Nanobody substitutions against a putative YoeB mRNA interferase

The target was a putative mRNA interferase, YoeB, from Burkholderiales. The site was a stretch of its strands bordered by loops and the start of a helix, and the binder was a nanobody (VHH) of 118 residues.

Target sequence: MTQKKKAKNKAAVASNCKVAWSDHAWDDYLYWQKHNLAIVGEINGLIEEISRDPFRGTGKPEALRGDLTGFWSRRITKEDRLVYIVMEGVIHVMACRFHYE

Starting nanobody: EVQLVESGGGLVQPGGSLRLSCAASGYSVSKLALGWYRQAPGKGREFVAAIHEFDITSYADSVKGRFTISRDNSKNTVYLQMNSLRAEDTAVYYCAARYHSRYRFSYWGQGTQVTVSS

Co-folded model of the target and the binder:
Amino acid sequence: MTQKKKAKNKAAVASNCKVAWSDHAWDDYLYWQKHNLAIVGEINGLIEEISRDPFRGTGKPEALRGDLTGFWSRRITKEDRLVYIVMEGVIHVMACRFHYE
Amino acid sequence: EVQLVESGGGLVQPGGSLRLSCAASGYSVSKLALGWYRQAPGKGREFVAAIHEFDITSYADSVKGRFTISRDNSKNTVYLQMNSLRAEDTAVYYCAARYHSRYRFSYWGQGTQVTVSS
Repeated sequence: MTQKKKAKNKAAVASNCKVAWSDHAWDDYLYWQKHNLAIVGEINGLIEEISRDPFRGTGKPEALRGDLTGFWSRRITKEDRLVYIVMEGVIHVMACRFHYE
Repeated sequence: EVQLVESGGGLVQPGGSLRLSCAASGYSVSKLALGWYRQAPGKGREFVAAIHEFDITSYADSVKGRFTISRDNSKNTVYLQMNSLRAEDTAVYYCAARYHSRYRFSYWGQGTQVTVSS
């Protein structure tokens, strides 16, 4: 992702933050709501940080490669990652449980 | 259970265009993560393009700006529009699918040959 595109995406999120959940990510989130509310808090905190700066913050933000090029990852736990992409002012959450293989 | 059938390959001159199709059966393409991979003789299979939920797409650097992946849910089909083709794009192109982005691609088509030569 180019510097110009990163700057545009950051500004769009700051002005009108919305979160969209893929079906899979929503299932992950509901899993945590039922089994571990502390993890829900971690996820919510990461999403809050992403709304301010999608590319820096806690959880060791990392740009993904290969078939996930364009997506970013943040660590939730040792075993779990928040996978997301910010586009047109929307934070798209693709997963919030397990590693990517 | 998911079956994928590629079509649209062929012989084309450098600078030309082709559109590959991947018709799916057994499951809706709207519920799958789909992609295109390719394999040239003597090389490993390499990623080309993928389409995810929200029609978000990913591309290999070597094809960005030249190839476009898309899907048509009404026809249960995924496309790869290939423009500005080069000799290095010569390969067997495979359509691939998975139920979930955390899994490897586990359903593969039989492949369609694309040959770019003068």

Residues are numbered sequentially along each chain, not by an antibody scheme. At the start, the nanobody's CDR2 lay over the target's strands near Ser22, His92 and Met94, while CDR3 reached the target's His24, Asp67 and C-terminal tail. All structures here were modelled, and every verdict on binding is a prediction from those models, not a measurement.

1. The first round tried F54L in CDR2, and predicted binding went up. Phe54 had spread across the target's Ala20, Trp21, Ser22, His92 and Met94, whereas leucine touched only Ser22 and His92. Its neighbours gained, however: the binder's Glu53 now rested against target His24, and its Ile56 against target Met94. The smaller hydrophobic side chain may have let the loop settle more closely. F54L was carried forward.

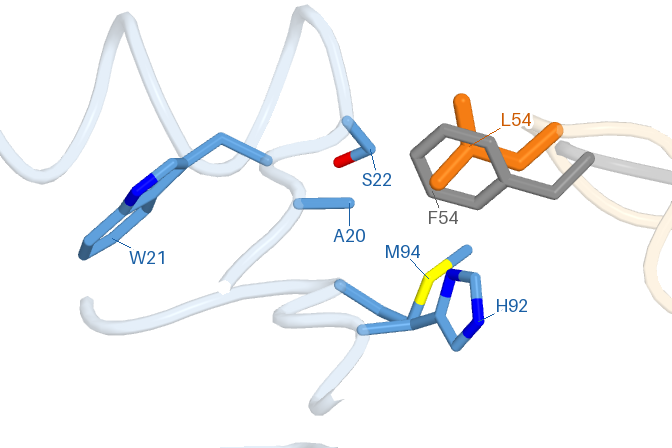
F54L beside target Ala20, Trp21, Ser22, His92 and Met94, with the old side chain gray, the new one orange and target residues blue. Here and below, any dashes link polar atoms that lie close in one sampled model; the description keeps to bonds found in a majority of the models.

2. With R98F in CDR3, predicted affinity was far lower than that of the best design so far. The binder's Arg98 had formed a salt bridge with target Asp67, and phenylalanine found no lasting contact in its place. A second bridge, from binder Arg102 to target Asp28, also disappeared. An uncharged ring probably left the Asp67 carboxylate without the partner it needed, so arginine stayed.

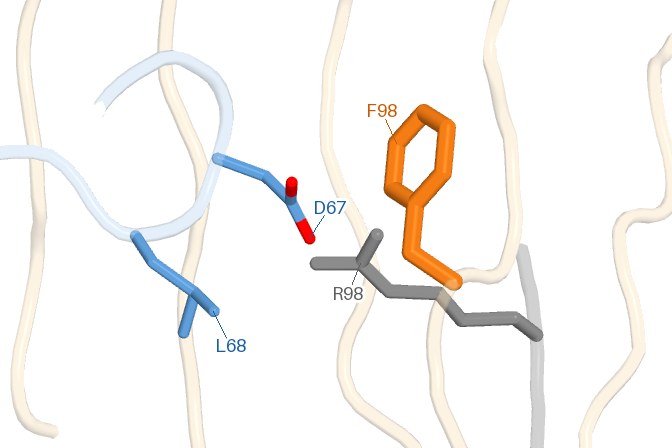
R98F with target Asp67 and Leu68.

3. The S58Y variant's modelled grip was much looser than before. Ser58, in the binder's CDR2, had hydrogen-bonded to the backbone of target Asp67 and Thr69 and sat against Thr69. The tyrosine variant could not be placed reliably on the target, so its contacts were unknown. A serine so close to another chain's backbone plausibly left no room for a ring. The substitution was dropped.

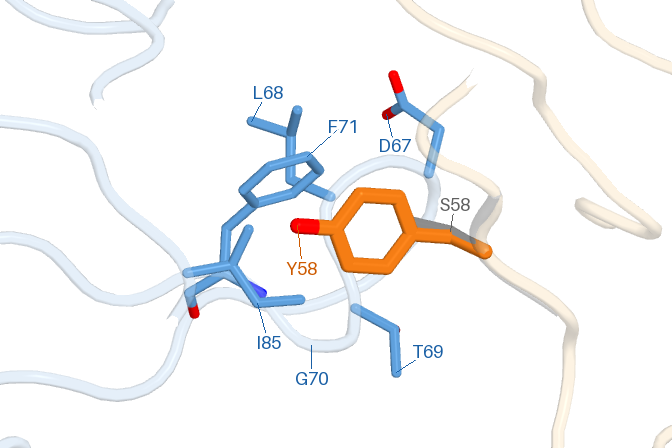
S58Y laid onto the earlier design's pose, near target Asp67, Leu68, Thr69 and Phe71.

4. Carrying H100Y in CDR3, the binder was predicted to bind worse than the best design so far. Both histidine and tyrosine lay against the target's His24, so the direct contact explained little. The losses were at the binder's Arg102, which gave up its salt bridge to target Asp28 and its contact with target Tyr100. The larger ring may have nudged the loop, and histidine was retained.

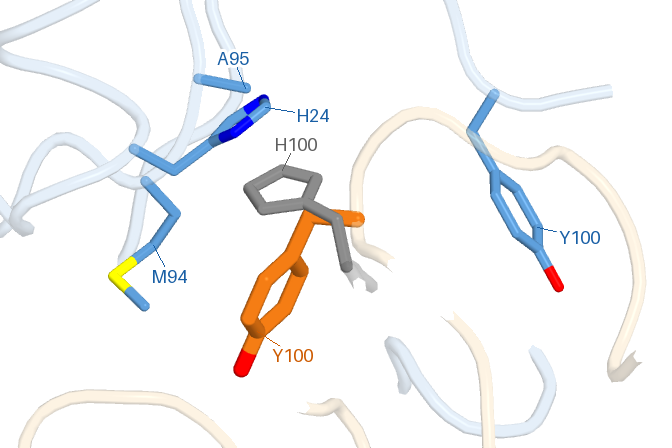
H100Y with the target's His24, Met94, Ala95 and Tyr100.

5. For E53D in CDR2, predicted binding went down. Glu53 had touched and hydrogen-bonded to both Ser22 and His24 of the target, despite lying near the like-charged Asp23. Aspartate, one carbon shorter, still touched Ser22 and bonded to the Asp23 backbone, but apparently could not reach His24. The binder's His52 and Tyr103 picked up contacts with target Asp67 and Tyr100 respectively, while its Arg102 again lost Asp28 and Tyr100. Glutamate stayed.

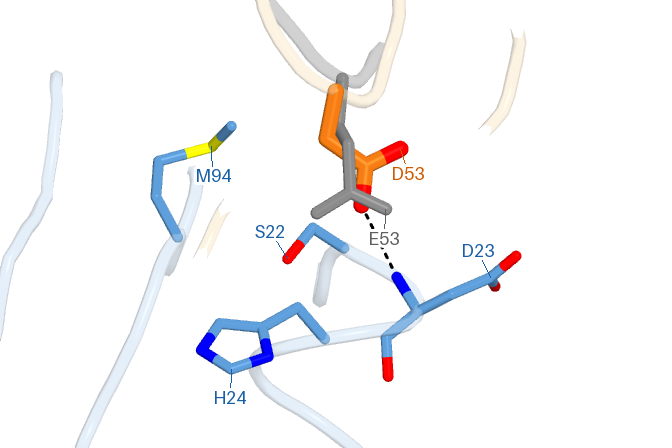
E53D near target Ser22, Asp23, His24 and Met94.

6. With Y99T in CDR3, computed affinity was about the same as that of the best design so far. Either side chain only grazed the target's His24, which probably explained the tolerance. Elsewhere, binder Lys31 gained a salt bridge to target Asp23, and binder Arg102 lost contact with target Tyr100. The substitution was not kept.

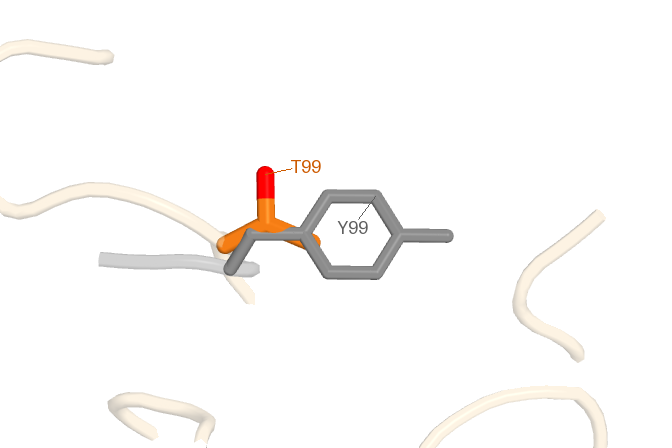
Y99T, with no target residue close enough to be drawn.

7. The R98Y variant's predicted hold on the target was far weaker than before. Where arginine had paired with the charge of target Asp67, tyrosine merely brushed that residue. The binder's Ile56 also came away from target Met87 and Met94, and its Arg102 from target Tyr100. Together with the phenylalanine result, this suggested that even a ring bearing a hydroxyl could not replace the positive charge. R98Y was discarded.

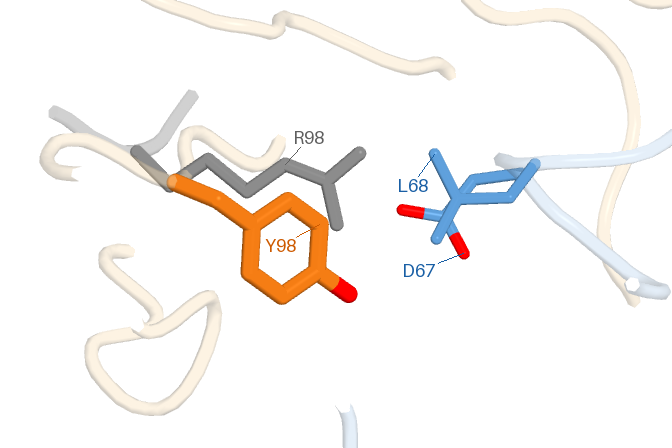
R98Y with target Asp67 and Leu68.

8. Carrying E53N, the binder was expected to bind much worse than the best design so far. Asparagine removed the like-charge pairing with target Asp23, but it also lost glutamate's hydrogen bonds to Ser22 and His24, and only touched Ser22. The binder's His100 let go of target His24, and its Arg102 of Asp28 and Tyr100. New contacts from binder His52 and Tyr103 did not compensate. Glutamate's bonds seemed to be worth more than the repulsion cost, and it stayed.

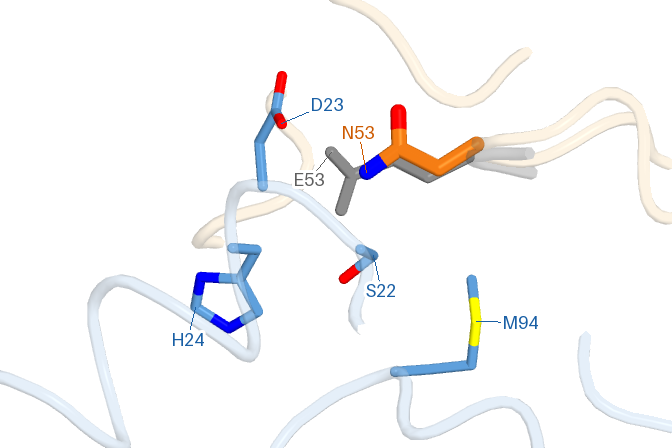
E53N near target Ser22, Asp23, His24 and Met94.

9. S58H sent predicted binding sharply down. As with tyrosine, no trustworthy placement emerged to compare with serine's hydrogen bonds to the target backbone at Asp67 and Thr69. Histidine can form such bonds too, so the likelier problem was its bulk against that loop. Serine was retained.

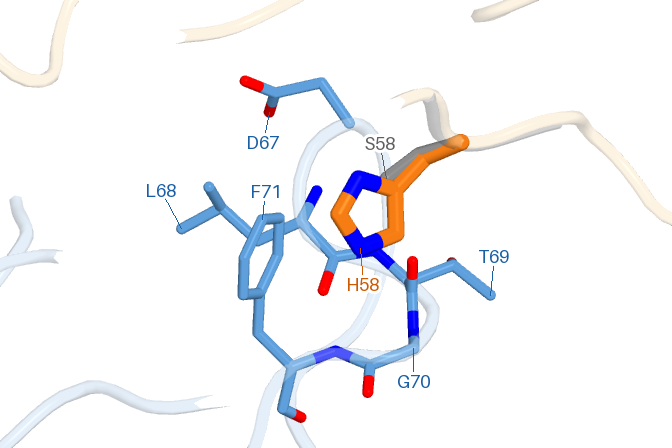
S58H laid onto the earlier design's pose, near target Asp67, Leu68, Thr69 and Phe71.

10. With S101M in CDR3, predicted affinity was higher than that of the best design so far. Serine had only skimmed the target's Leu68 and Tyr100, while methionine settled among target Leu68, Phe71, Val83 and Met94. Burying a long, flexible side chain in that hydrophobic cluster was the likely source of the gain. The binder's framework Tyr37 also acquired a hydrogen bond to target Asp67, and its His100 one to the Met94 backbone, although its Ser58 lost the bond to the Asp67 backbone. S101M joined F54L.

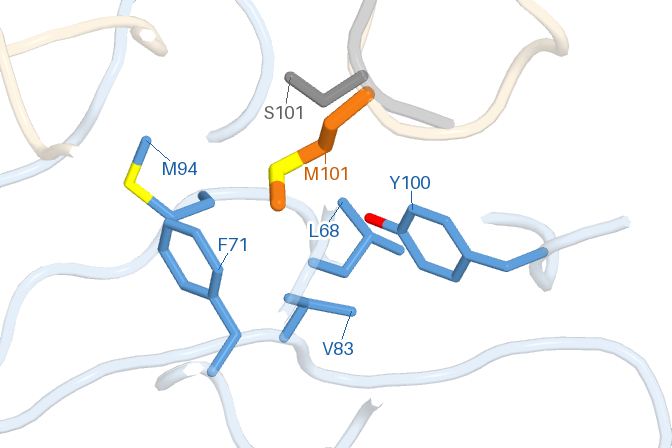
S101M with the target's Leu68, Phe71, Val83, Met94 and Tyr100.

11. The E53Y variant's modelled grip was far looser than before. Tyrosine still touched and hydrogen-bonded to target His24, and it added a contact with Met94. But it lost glutamate's hold on Ser22 and the Asp23 backbone, and the bond from binder Tyr37 to target Asp67 went too. Reaching His24 was apparently not enough: of the residues tried here, only glutamate bonded to both Ser22 and His24. It stayed in place.

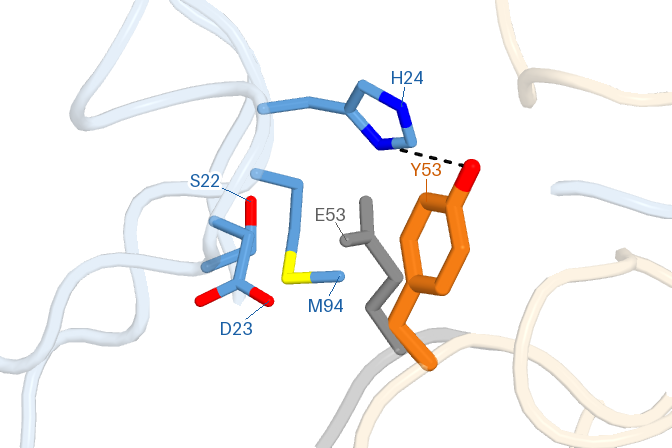
E53Y near target Ser22, Asp23, His24 and Met94.

12. Carrying H52Y in CDR2, the binder was predicted to bind better than the best design so far. Tyrosine preserved histidine's hydrogen bond to the target's Asp67 backbone and its contact with Phe71, and also reached Leu68. The larger ring probably covered more of the hydrophobic cluster that binder Met101 occupied. Binder Leu54 gained a contact with target Ala20, while Ser58 lost its packing against target Thr69 and His100 its bond to the target's Met94 backbone. H52Y was carried forward.

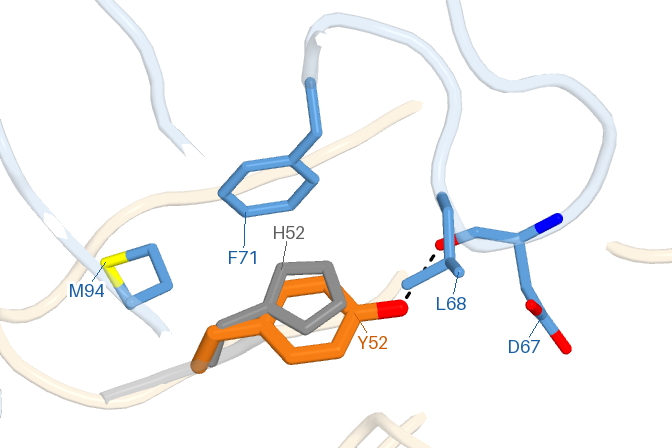
H52Y with target Asp67, Leu68, Phe71 and Met94.

13. For Y52N, predicted binding fell steeply. Asparagine made only glancing contact with target Phe71, giving up tyrosine's bond to the Asp67 backbone and its packing against Leu68. Next door, binder Glu53 slipped off target Ser22 and the Asp23 backbone. The binder's Leu54, Met101 and Arg102 gained contacts with target Met94, Ala95 and Asp28 respectively, to no avail. A short amide seemed unable to span the space that a ring had filled, so tyrosine stayed.

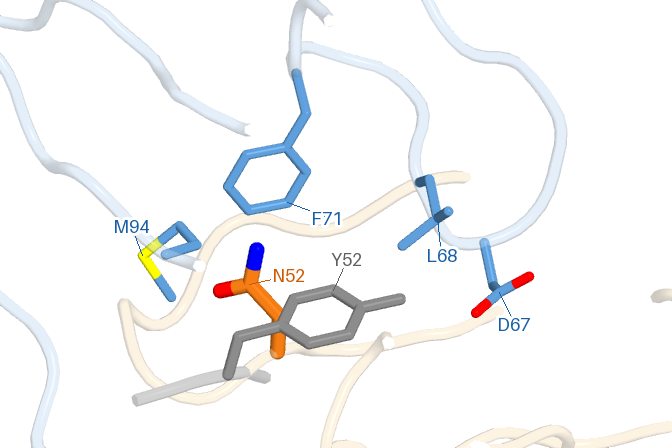
Y52N with target Asp67, Leu68, Phe71 and Met94.

14. With the reversion M101S, computed affinity was lower than that of the best design so far. Methionine's contacts with target Leu68, Phe71, Val83 and Met94 gave way to faint ones with Met94, Ala95 and Tyr100, and nothing else changed notably. This suggested that filling the hydrophobic cluster still mattered with Tyr52 present in the binder. Methionine was kept.

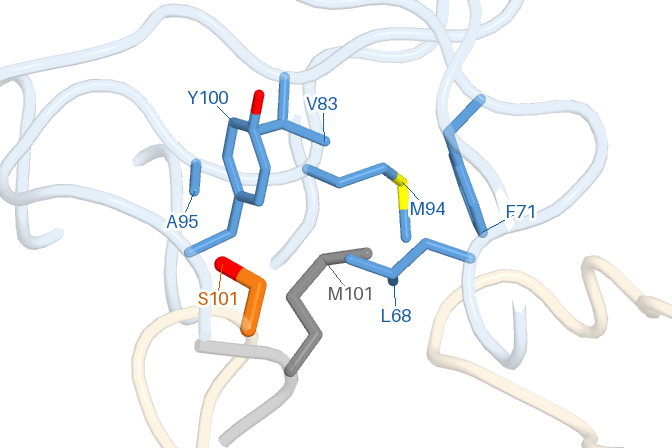
M101S with the target's Leu68, Phe71, Val83, Met94, Ala95 and Tyr100.

15. The Y52G variant's predicted grip was much weaker than before. With no side chain, the position lost its hold on target Asp67, Leu68 and Phe71. Binder Tyr37 lost its bond to Asp67, and Glu53 again left target Ser22 and the Asp23 backbone. New contacts from binder Ala50, Glu53 and Leu54 hinted at a shifted loop, so the ring may have braced CDR2 as well as touching the target. Y52G was dropped.

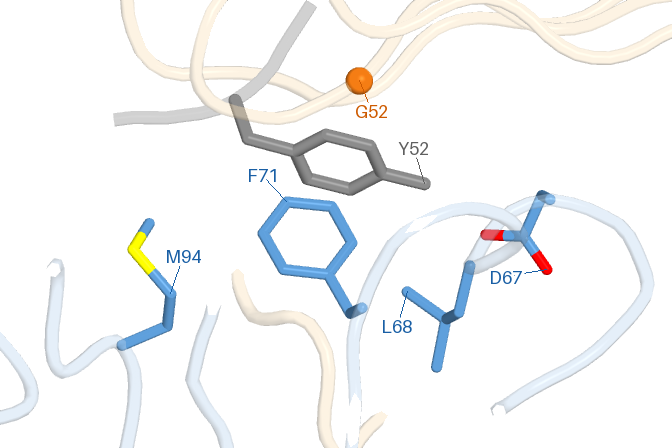
Y52G with target Asp67, Leu68, Phe71 and Met94.

16. Carrying R98K, the binder was expected to bind better than the best design so far. Lysine made the same salt bridge to target Asp67 as arginine, in keeping with the apparent need for a positive charge here. Its smaller charged tip may have fitted more comfortably, but the contacts did not show why it did better. R98K was carried forward.

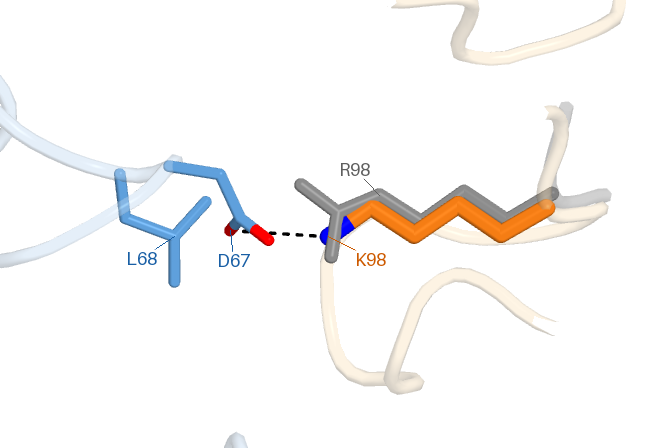
R98K with target Asp67 and Leu68.

17. Y52D drove predicted binding far down. The variant had no dependable modelled position on the target, so there were no new contacts to read. Aspartate removed the ring that had lain against target Leu68 and Phe71, and would presumably have put a negative charge near that hydrophobic surface and the acidic Asp67. Tyrosine was retained.

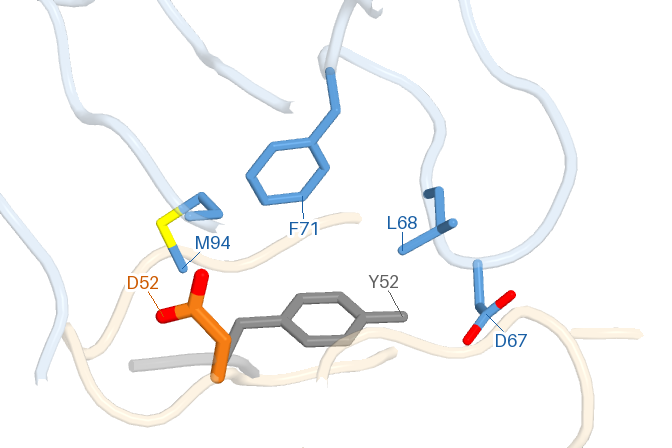
Y52D with target Asp67, Leu68, Phe71 and Met94.

The best design overall came from round 16 and combined H52Y, F54L, R98K and S101M. It was predicted to bind far better than the starting nanobody, and its interface was modelled with confidence.

Final nanobody: EVQLVESGGGLVQPGGSLRLSCAASGYSVSKLALGWYRQAPGKGREFVAAIYELDITSYADSVKGRFTISRDNSKNTVYLQMNSLRAEDTAVYYCAAKYHMRYRFSYWGQGTQVTVSS

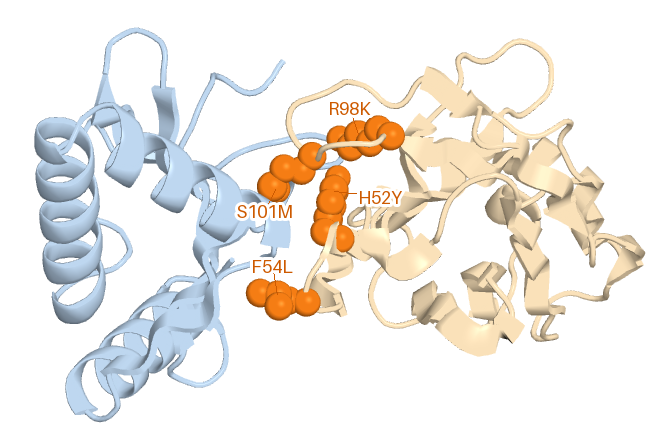
The whole final complex, with the target pale blue, the binder pale orange and side chains that differ from the start as orange spheres.

What the predictions favored against this target was, first, good coverage of its hydrophobic cluster of Leu68, Phe71, Val83 and Met94. Methionine at binder position 101 reached into it, and tyrosine at 52 covered one side while bonding to the Asp67 backbone. Nearby, leucine was preferred to phenylalanine at binder position 54. Binder Ile56, never varied, lay against target Phe71, Ile85, Met87, His92 and Met94.

The second preference was for well-matched polar partners. Target Asp67, also contacted by binder Tyr37, Phe47 and Phe105, called for a positive charge at binder position 98, with lysine ahead of arginine. Target Ser22 and His24 were best served by glutamate at binder position 53, despite the nearby Asp23, and the backbone at target Thr69 by a small serine at 58.

On the binder, the predictions argued against rings at 58 and 98, glycine or short polar residues at 52, aspartate, asparagine or tyrosine at 53, tyrosine at 100 and serine at 101. Position 99 hardly met the target and tolerated the one substitution tried.